Designing a minibinder against Parvimonas Cys-tRNA(Pro) deacylase

The target is Cys-tRNA(Pro) deacylase from Parvimonas: MDRNICFKTLVLEGSDKNHYVCVIPIDKHLDLKKASKCFKLKSIKMILQKELELLTGYVHGGCSPVGMKTKFKTVFDESAKNMEKFLVSAGKVRNSIIVNPIEFACFCDADFADLVVK

The starting binder is: DKNYSLPVRLPLGSGSFSVEIRGIESEELVKKIRKAMEELEKTGKKKSSKKEIIKMAYKLIFSLLKNN

Structure prediction before any mutation:
């Protein structure tokens, strides 16, 4: 598997108690300060694994920006903007899809922003 | 293991929709996705913009993966 194109989907809770989705490279870490600024929140945190299944319908490792029970505001890390394709989970641990990030962001109604620890 | 990989390409005039789906559990699901894309190509040419057809393609793919 080419890890250079693999992205992971993270679900977060903002200080406003709403939920947000970040899609970032699998080998990077989410920068919570950048994420909170991106969503215009005072703070933001990763949700607990038990909360993930209740909110999204997904288990850990199978989370996708598509098909969640509720549509949450979604942002892709800006590194994806310069890629011809990236790989994301398609809703099950074994399912993945390789897509053009610009086109896929349009489908997800997602924006791009700097989200990762450098 | 039952682990099919399916490239999907939908020509849209001057461009195309192109994705690769991995981890498909059955050949039956592969055939369902292929058939759905063929039908979308025929229907979409007459009624929808390229952007709308791409959104419909993603919606169909994810629906089929979720329900199978």
């Amino acid at each position: 598997m080419d890890r250079n194109i693999c992205f992971k989907t993270l679900v977060l809770e903002g200080s406003d108690k709403n939920h947000y989705v970040c899609v970032i490279p699998i080998d990077k870490h989410l920068d919570l300060k950048k994420a909170s600024k991106c969503f215009k929140l005072k703070s933001i945190k990763m949700i607990l694994q038990k909360e993930l299944e209740l909110l999204t319908g997904y288990v850990h490792g199978g989370c996708s920006p598509v098909g969640m029970k509720t549509k949450f505001k979604t942002v892709f890390d800006e590194s994806a903007k310069n890629m011809e394709k990236f790989l994301v989970s398609a809703g099950k641990v074994r399912n993945s899809i390789i897509v053009n990030p610009i086109e896929f962001a349009c489908f997800c109604d997602a924006d791009f922003a700097d989200l990762v620890v450098k | 293991d039952k682990n099919y990989s399916l490239p999907v390409r939908l020509p849209l005039g001057s461009g195309s929709f192109s994705v690769e789906i991995r981890g498909i559990e059955s050949e039956e699901l592969v055939k369902k996705i292929r058939k759905a894309m063929e039908e979308l190509e025929k229907t979409g040419k007459k009624k929808s913009s390229k952007k709308e057809i791409i959104k419909m393609a993603y919606k169909l793919i994810f629906s089929l993966l979720k329900n199978n």

All structures and binding effects described here are computed predictions, and none has been measured.

1. After the substitutions K to I at position 55, F to H at 62 and L to T at 65, how well does the binder bind? Probably far less well than the starting design, which remains the baseline, the best design so far. There, binder K55 lies against target F107, and binder F62 fills a hydrophobic patch of target V66, A90, I97 and F104. Polar histidine may suit that patch poorly, but the variant cannot be placed reliably, so its contacts are unknown.

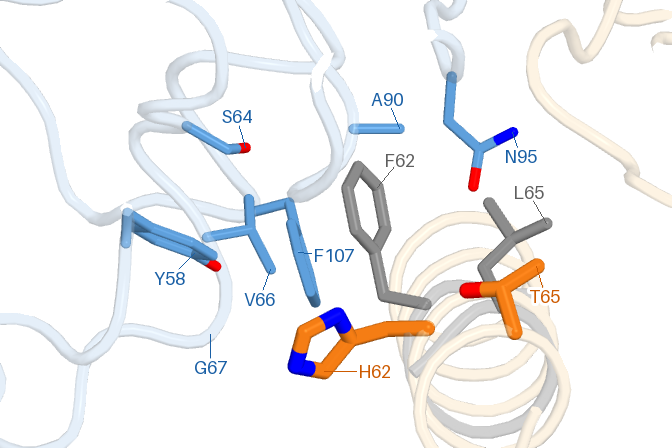
Binder F to H at 62 and L to T at 65, overlaid on the earlier pose near target V66, A90 and N95, with old side chains gray, new ones orange and target residues blue. These views use one predicted model apiece and draw its polar contacts as dashes; the discussion ignores those that don't recur across predictions.

2. Is changing R to T at position 22, E to D at 25 and F to Y at 62 favourable or unfavourable? Unfavourable, by prediction. Binder T22 keeps the backbone bond to target S96 but loses I98, while binder D25 reaches target R94. Binder Y62 retains target V66 but trades A90, I97 and F104 for the target's Y58 and G67, perhaps because its hydroxyl is hard to bury.

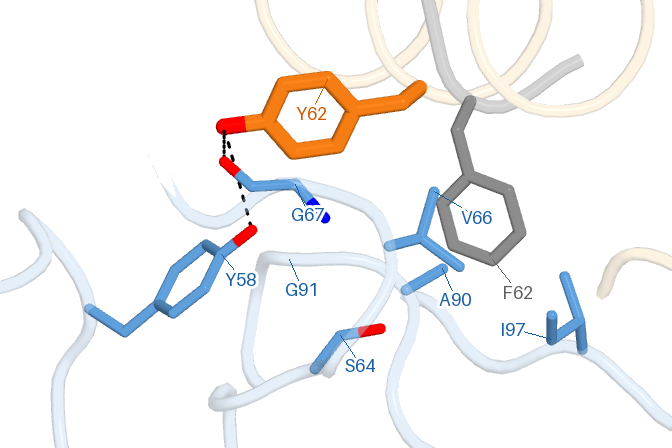
Binder F to Y at 62, with target Y58, V66, G67, A90 and I97.

3. What is the verdict on G to N at position 23, I to Q at 24 and Y to I at 58? It is predicted to be strongly detrimental. Binder N23 and Q24 hydrogen-bond to target N95 and R94, respectively. Binder I58 still meets target F104 and F107, but lacks the tyrosine's contact with V99 and hydrogen bond to E103. Those losses may contribute, as may giving up the flexible glycine.

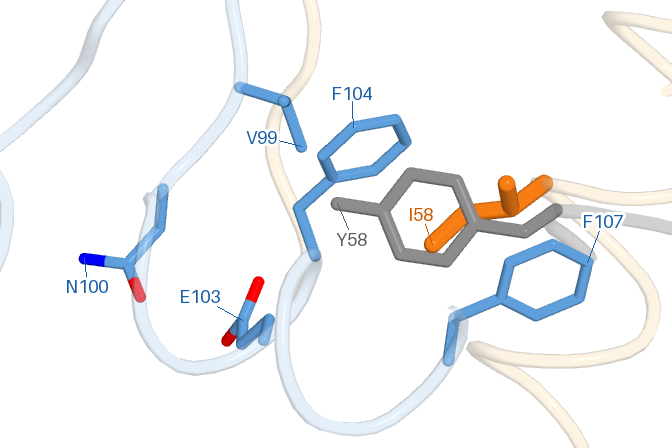
Binder Y to I at 58, with target V99, E103, F104 and F107.

4. With V to L at position 19 and I to S at 21, how well does the design bind? Probably much less well than the baseline. Both original side chains rest on target I97, whereas binder L19 only grazes it and S21 hydrogen-bonds to target N95. The binder shifts, and its E20 and R22 lose their backbone bonds to target I98 and S96. The original hydrophobic pair may help keep the binder and target strands aligned.

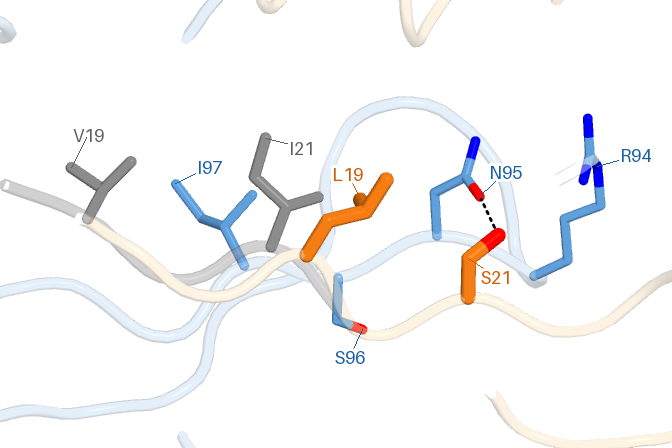
Binder V to L at 19 and I to S at 21 near target N95, S96 and I97, with the old binder overlaid on the new pose.

5. Do N to T at position 3, E to N at 20 and E to N at 25 favour or disfavour binding? They are predicted to disfavour it strongly. Binder N20 keeps the contacts with target I98, and positions 3 and 25 have little contact before or after. Elsewhere, binder V19 loses target V99 and binder G23 loses its bond to target N95, but the contacts do not readily explain so large a drop.

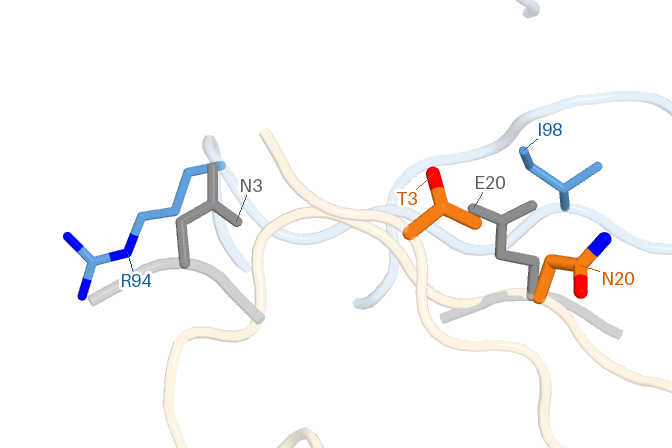
Binder E to N at 20 and N to T at 3, with target R94 and I98.

6. What is the verdict on S to L at position 16 and Y to R at 58? Strongly detrimental, in the model. Binder L16 makes no lasting contact. Binder R58 leaves target V99, E103, F104 and F107 for G67, and the binder changes its seating. A charged arginine is probably a poor match for this largely hydrophobic site.

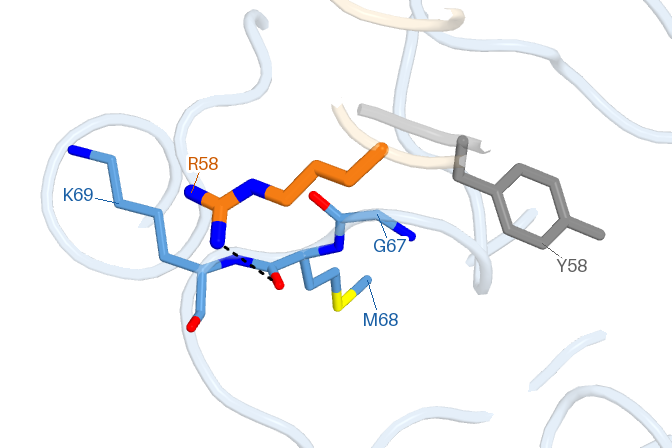
Binder Y to R at 58 near target G67, M68 and K69, with the old binder overlaid on the new pose.

7. How well does the design bind after K to Y at position 2 and K to N at 51? Probably less well than before. Binder position 2 loses a faint contact with target R94. Binder K51 leans on target C106, which N51 hardly reaches, suggesting that side-chain length matters here.

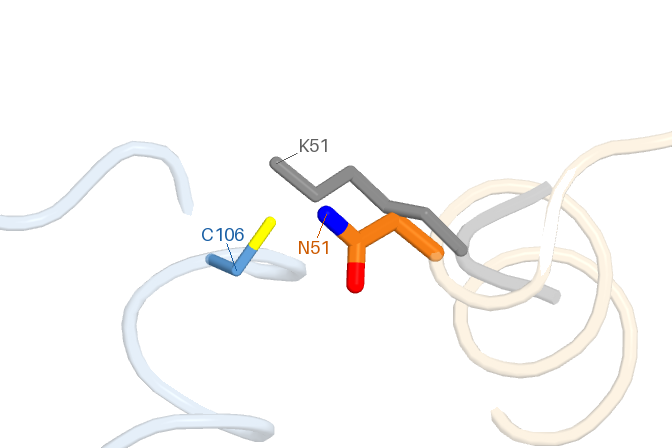
Binder K to N at 51, with target C106.

8. Are N to D at position 3, R to W at 22 and F to L at 62 favourable or unfavourable? The prediction is unfavourable. Binder D3 stays peripheral, and W22 keeps the arginine's contacts while adding target M1. Binder L62 holds target V66 and A90 but loses I97 and F104, so leucine may be too small to span the patch.

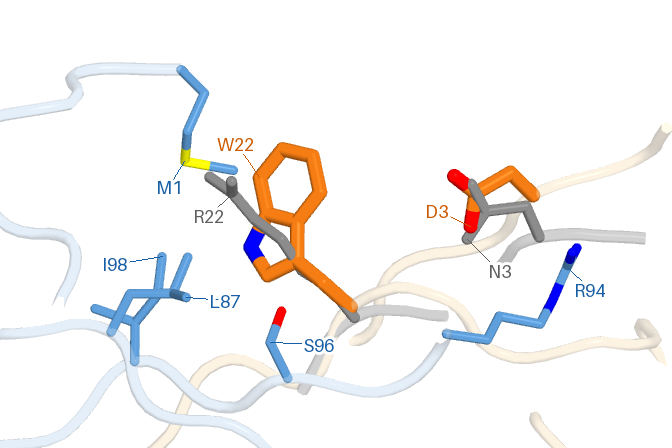
Binder R to W at 22 and N to D at 3, with target M1, R94, S96 and I98.

9. What is the verdict on V to M at position 19, E to N at 20 and E to Y at 25? It looks neutral in the prediction, so the baseline stays. Binder M19 preserves the hydrophobic contacts with target I97 and V99, and binder N20 still pairs with target I98. Binder Y25 gains target N95, amid mixed changes elsewhere. Since design 5 also contains N20, that residue does not always bring a large loss.

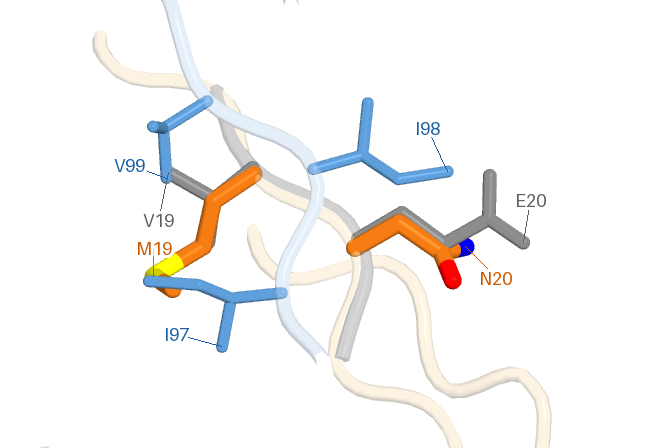
Binder E to N at 20 and V to M at 19, with target I97, I98 and V99.

10. After I to K at position 54 and Y to L at 58, how well does the design bind? Probably better than before, and both substitutions enter the baseline. Binder K54 keeps the contact with target E103 and adds a salt bridge to it. Binder L58 retains only target F107, which binder F62 now also meets. The charge pair may more than replace the tyrosine's hydrogen bond to E103, though neither substitution is tested alone.

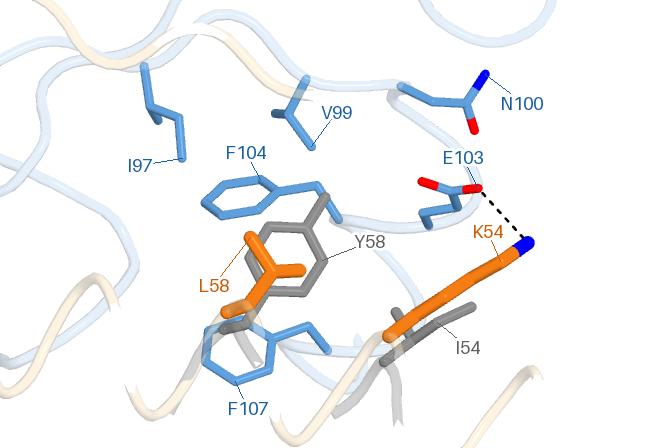
Binder Y to L at 58 and I to K at 54, with target V99, E103, F104 and F107.

11. Is changing E to Y at position 20 and I to Y at 61 favourable or unfavourable? It is predicted to be highly unfavourable. In the baseline, binder E20 pairs with target I98, and binder I61 just brushes target I97. Two bulky rings might crowd this region, but no dependable bound structure emerges to show it.

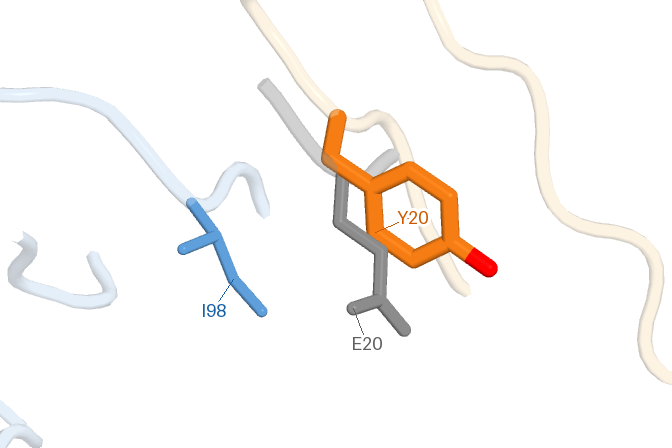
Binder E to Y at 20, with target I98.

12. What is the verdict on G to L at position 23 and K to I at 55? The computed effect is strongly detrimental. Binder L23 touches target N95 but loses the glycine's backbone hydrogen bond to it. Binder K55, which in this baseline rests against target C106, gives way to an isoleucine that only skims target F107. Extra hydrophobicity apparently offers little without a close fit.

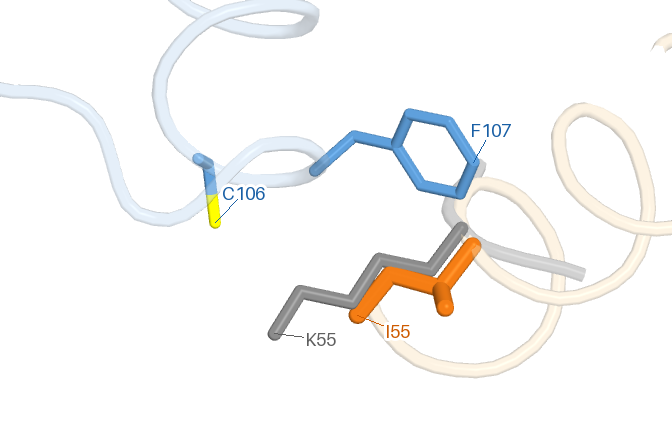
Binder K to I at 55, with target C106 and F107.

13. With F to E at position 17, R to F at 22 and L to I at 58, how well does the design bind? Probably far less well. In the baseline, binder F17 is peripheral, R22 engages target S96 and I98, and binder L58 meets target F107. The variant's placement is too uncertain to give contacts. Isoleucine favours a helix less than leucine does, which could matter here and in design 3.

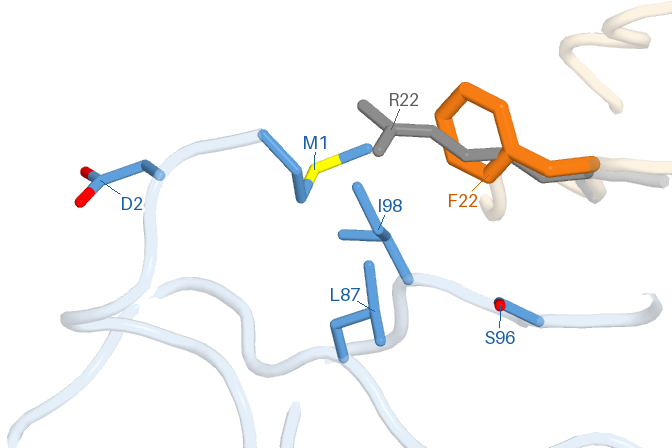
Binder R to F at 22, with target M1, S96 and I98.

14. Do E to I at position 20, E to T at 25 and K to H at 54 favour or disfavour binding? They are expected to disfavour it strongly. Binder I20 keeps both kinds of contact with target I98, and position 25 loses only a faint one with target R94. Binder H54, shorter than lysine and mostly uncharged, loses the salt bridge to target E103, which supports a role for that charge pair.

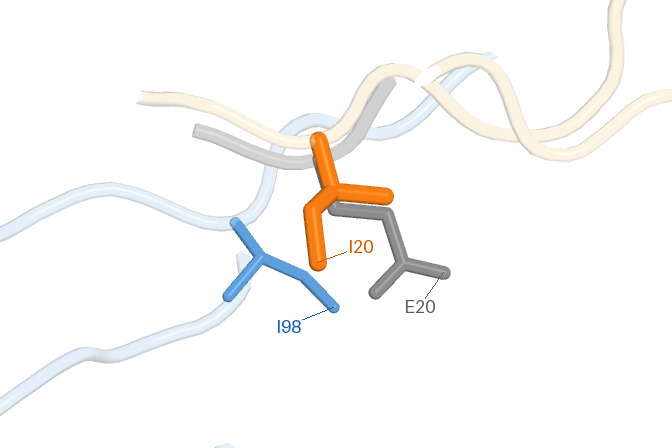
Binder E to I at 20, with target I98.

15. What is the verdict on N to L at position 3, S to T at 18 and V to A at 19? Beneficial, by prediction, and all three join the baseline. Binder L3 settles against target R94, and binder T18 hydrogen-bonds to target K85, where their predecessors had only faint contacts. Binder A19 keeps target I97 but loses V99. Binder I21 also regains target I97, and binder E25 forms a salt bridge with target K92. The strand may sit more snugly, but no single substitution can be credited.

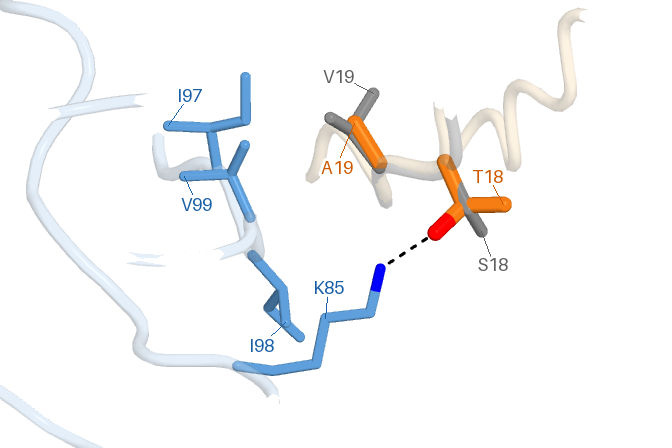
Binder V to A at 19 and S to T at 18, with target K85, I97, I98 and V99.

16. How well does the design bind after A to G at position 19 and K to F at 55? Probably much less well than the baseline. Binder G19 loses target I97, and glycine may also loosen the strand. Binder F55 meets target F107 instead of C106, and binder K51 loses C106 as well.

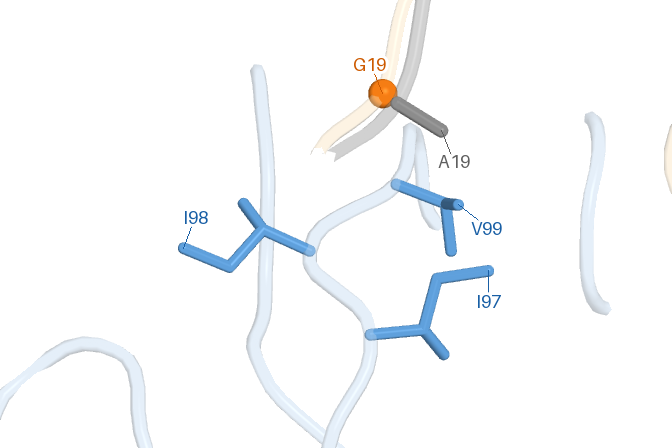
Binder A to G at 19, with target I97, I98 and V99.

17. Are E to L at position 20 and F to W at 62 favourable or unfavourable? Highly unfavourable, in the model. Binder L20 stays paired with target I98, but binder W62 abandons the hydrophobic patch for target G67. The binder moves, and its A19 and I21 lose target I97. Tryptophan may be too large for the space that phenylalanine fills.

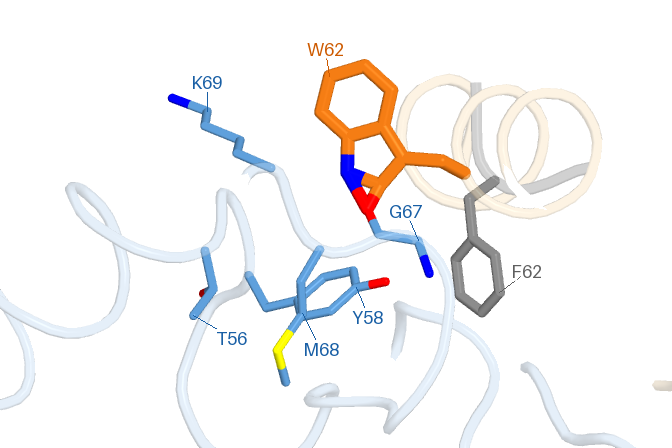
Binder F to W at 62 near target Y58, G67 and M68, with the old binder overlaid on the new pose.

The best overall is design 15, which carries L3, T18, A19, K54 and L58. Its interface is modelled with confidence, and it is predicted to bind better than the starting design. Its sequence is: DKLYSLPVRLPLGSGSFTAEIRGIESEELVKKIRKAMEELEKTGKKKSSKKEIKKMALKLIFSLLKNN

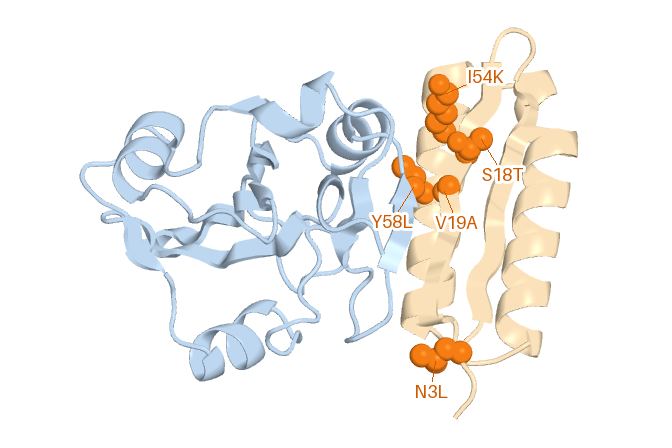
The final complex, with the target pale blue, the binder pale orange and side chains that differ from the start as orange spheres.

The predictions favour a binder that holds this target with a strand and a helix. On the strand, binder positions 20 and 22 pair through their backbones with target I98 and S96, bonds that several side chains allow. Nonpolar residues at 19 and 21 cover target I97. At the edges, binder T18 offers hydrogen bonds to target K85, binder E25 an opposite charge to target K92, and binder L3 a nonpolar surface to target R94.

On the helix, the predictions favour phenylalanine at 62 for the patch around target V66, A90, I97 and F104. They also favour leucine at 58 against target F104 and F107, together with lysine at 54 opposite target E103, and long lysines at 51 and 55 beside target C106.

Predicted binding falls in designs with a smaller, larger or more polar residue at 62, isoleucine or arginine at 58, histidine at 54, a hydrophobic residue at 55, glycine at 19, serine at 21 or a replacement for G23. These are the choices to avoid, bearing in mind that each appears only alongside other substitutions.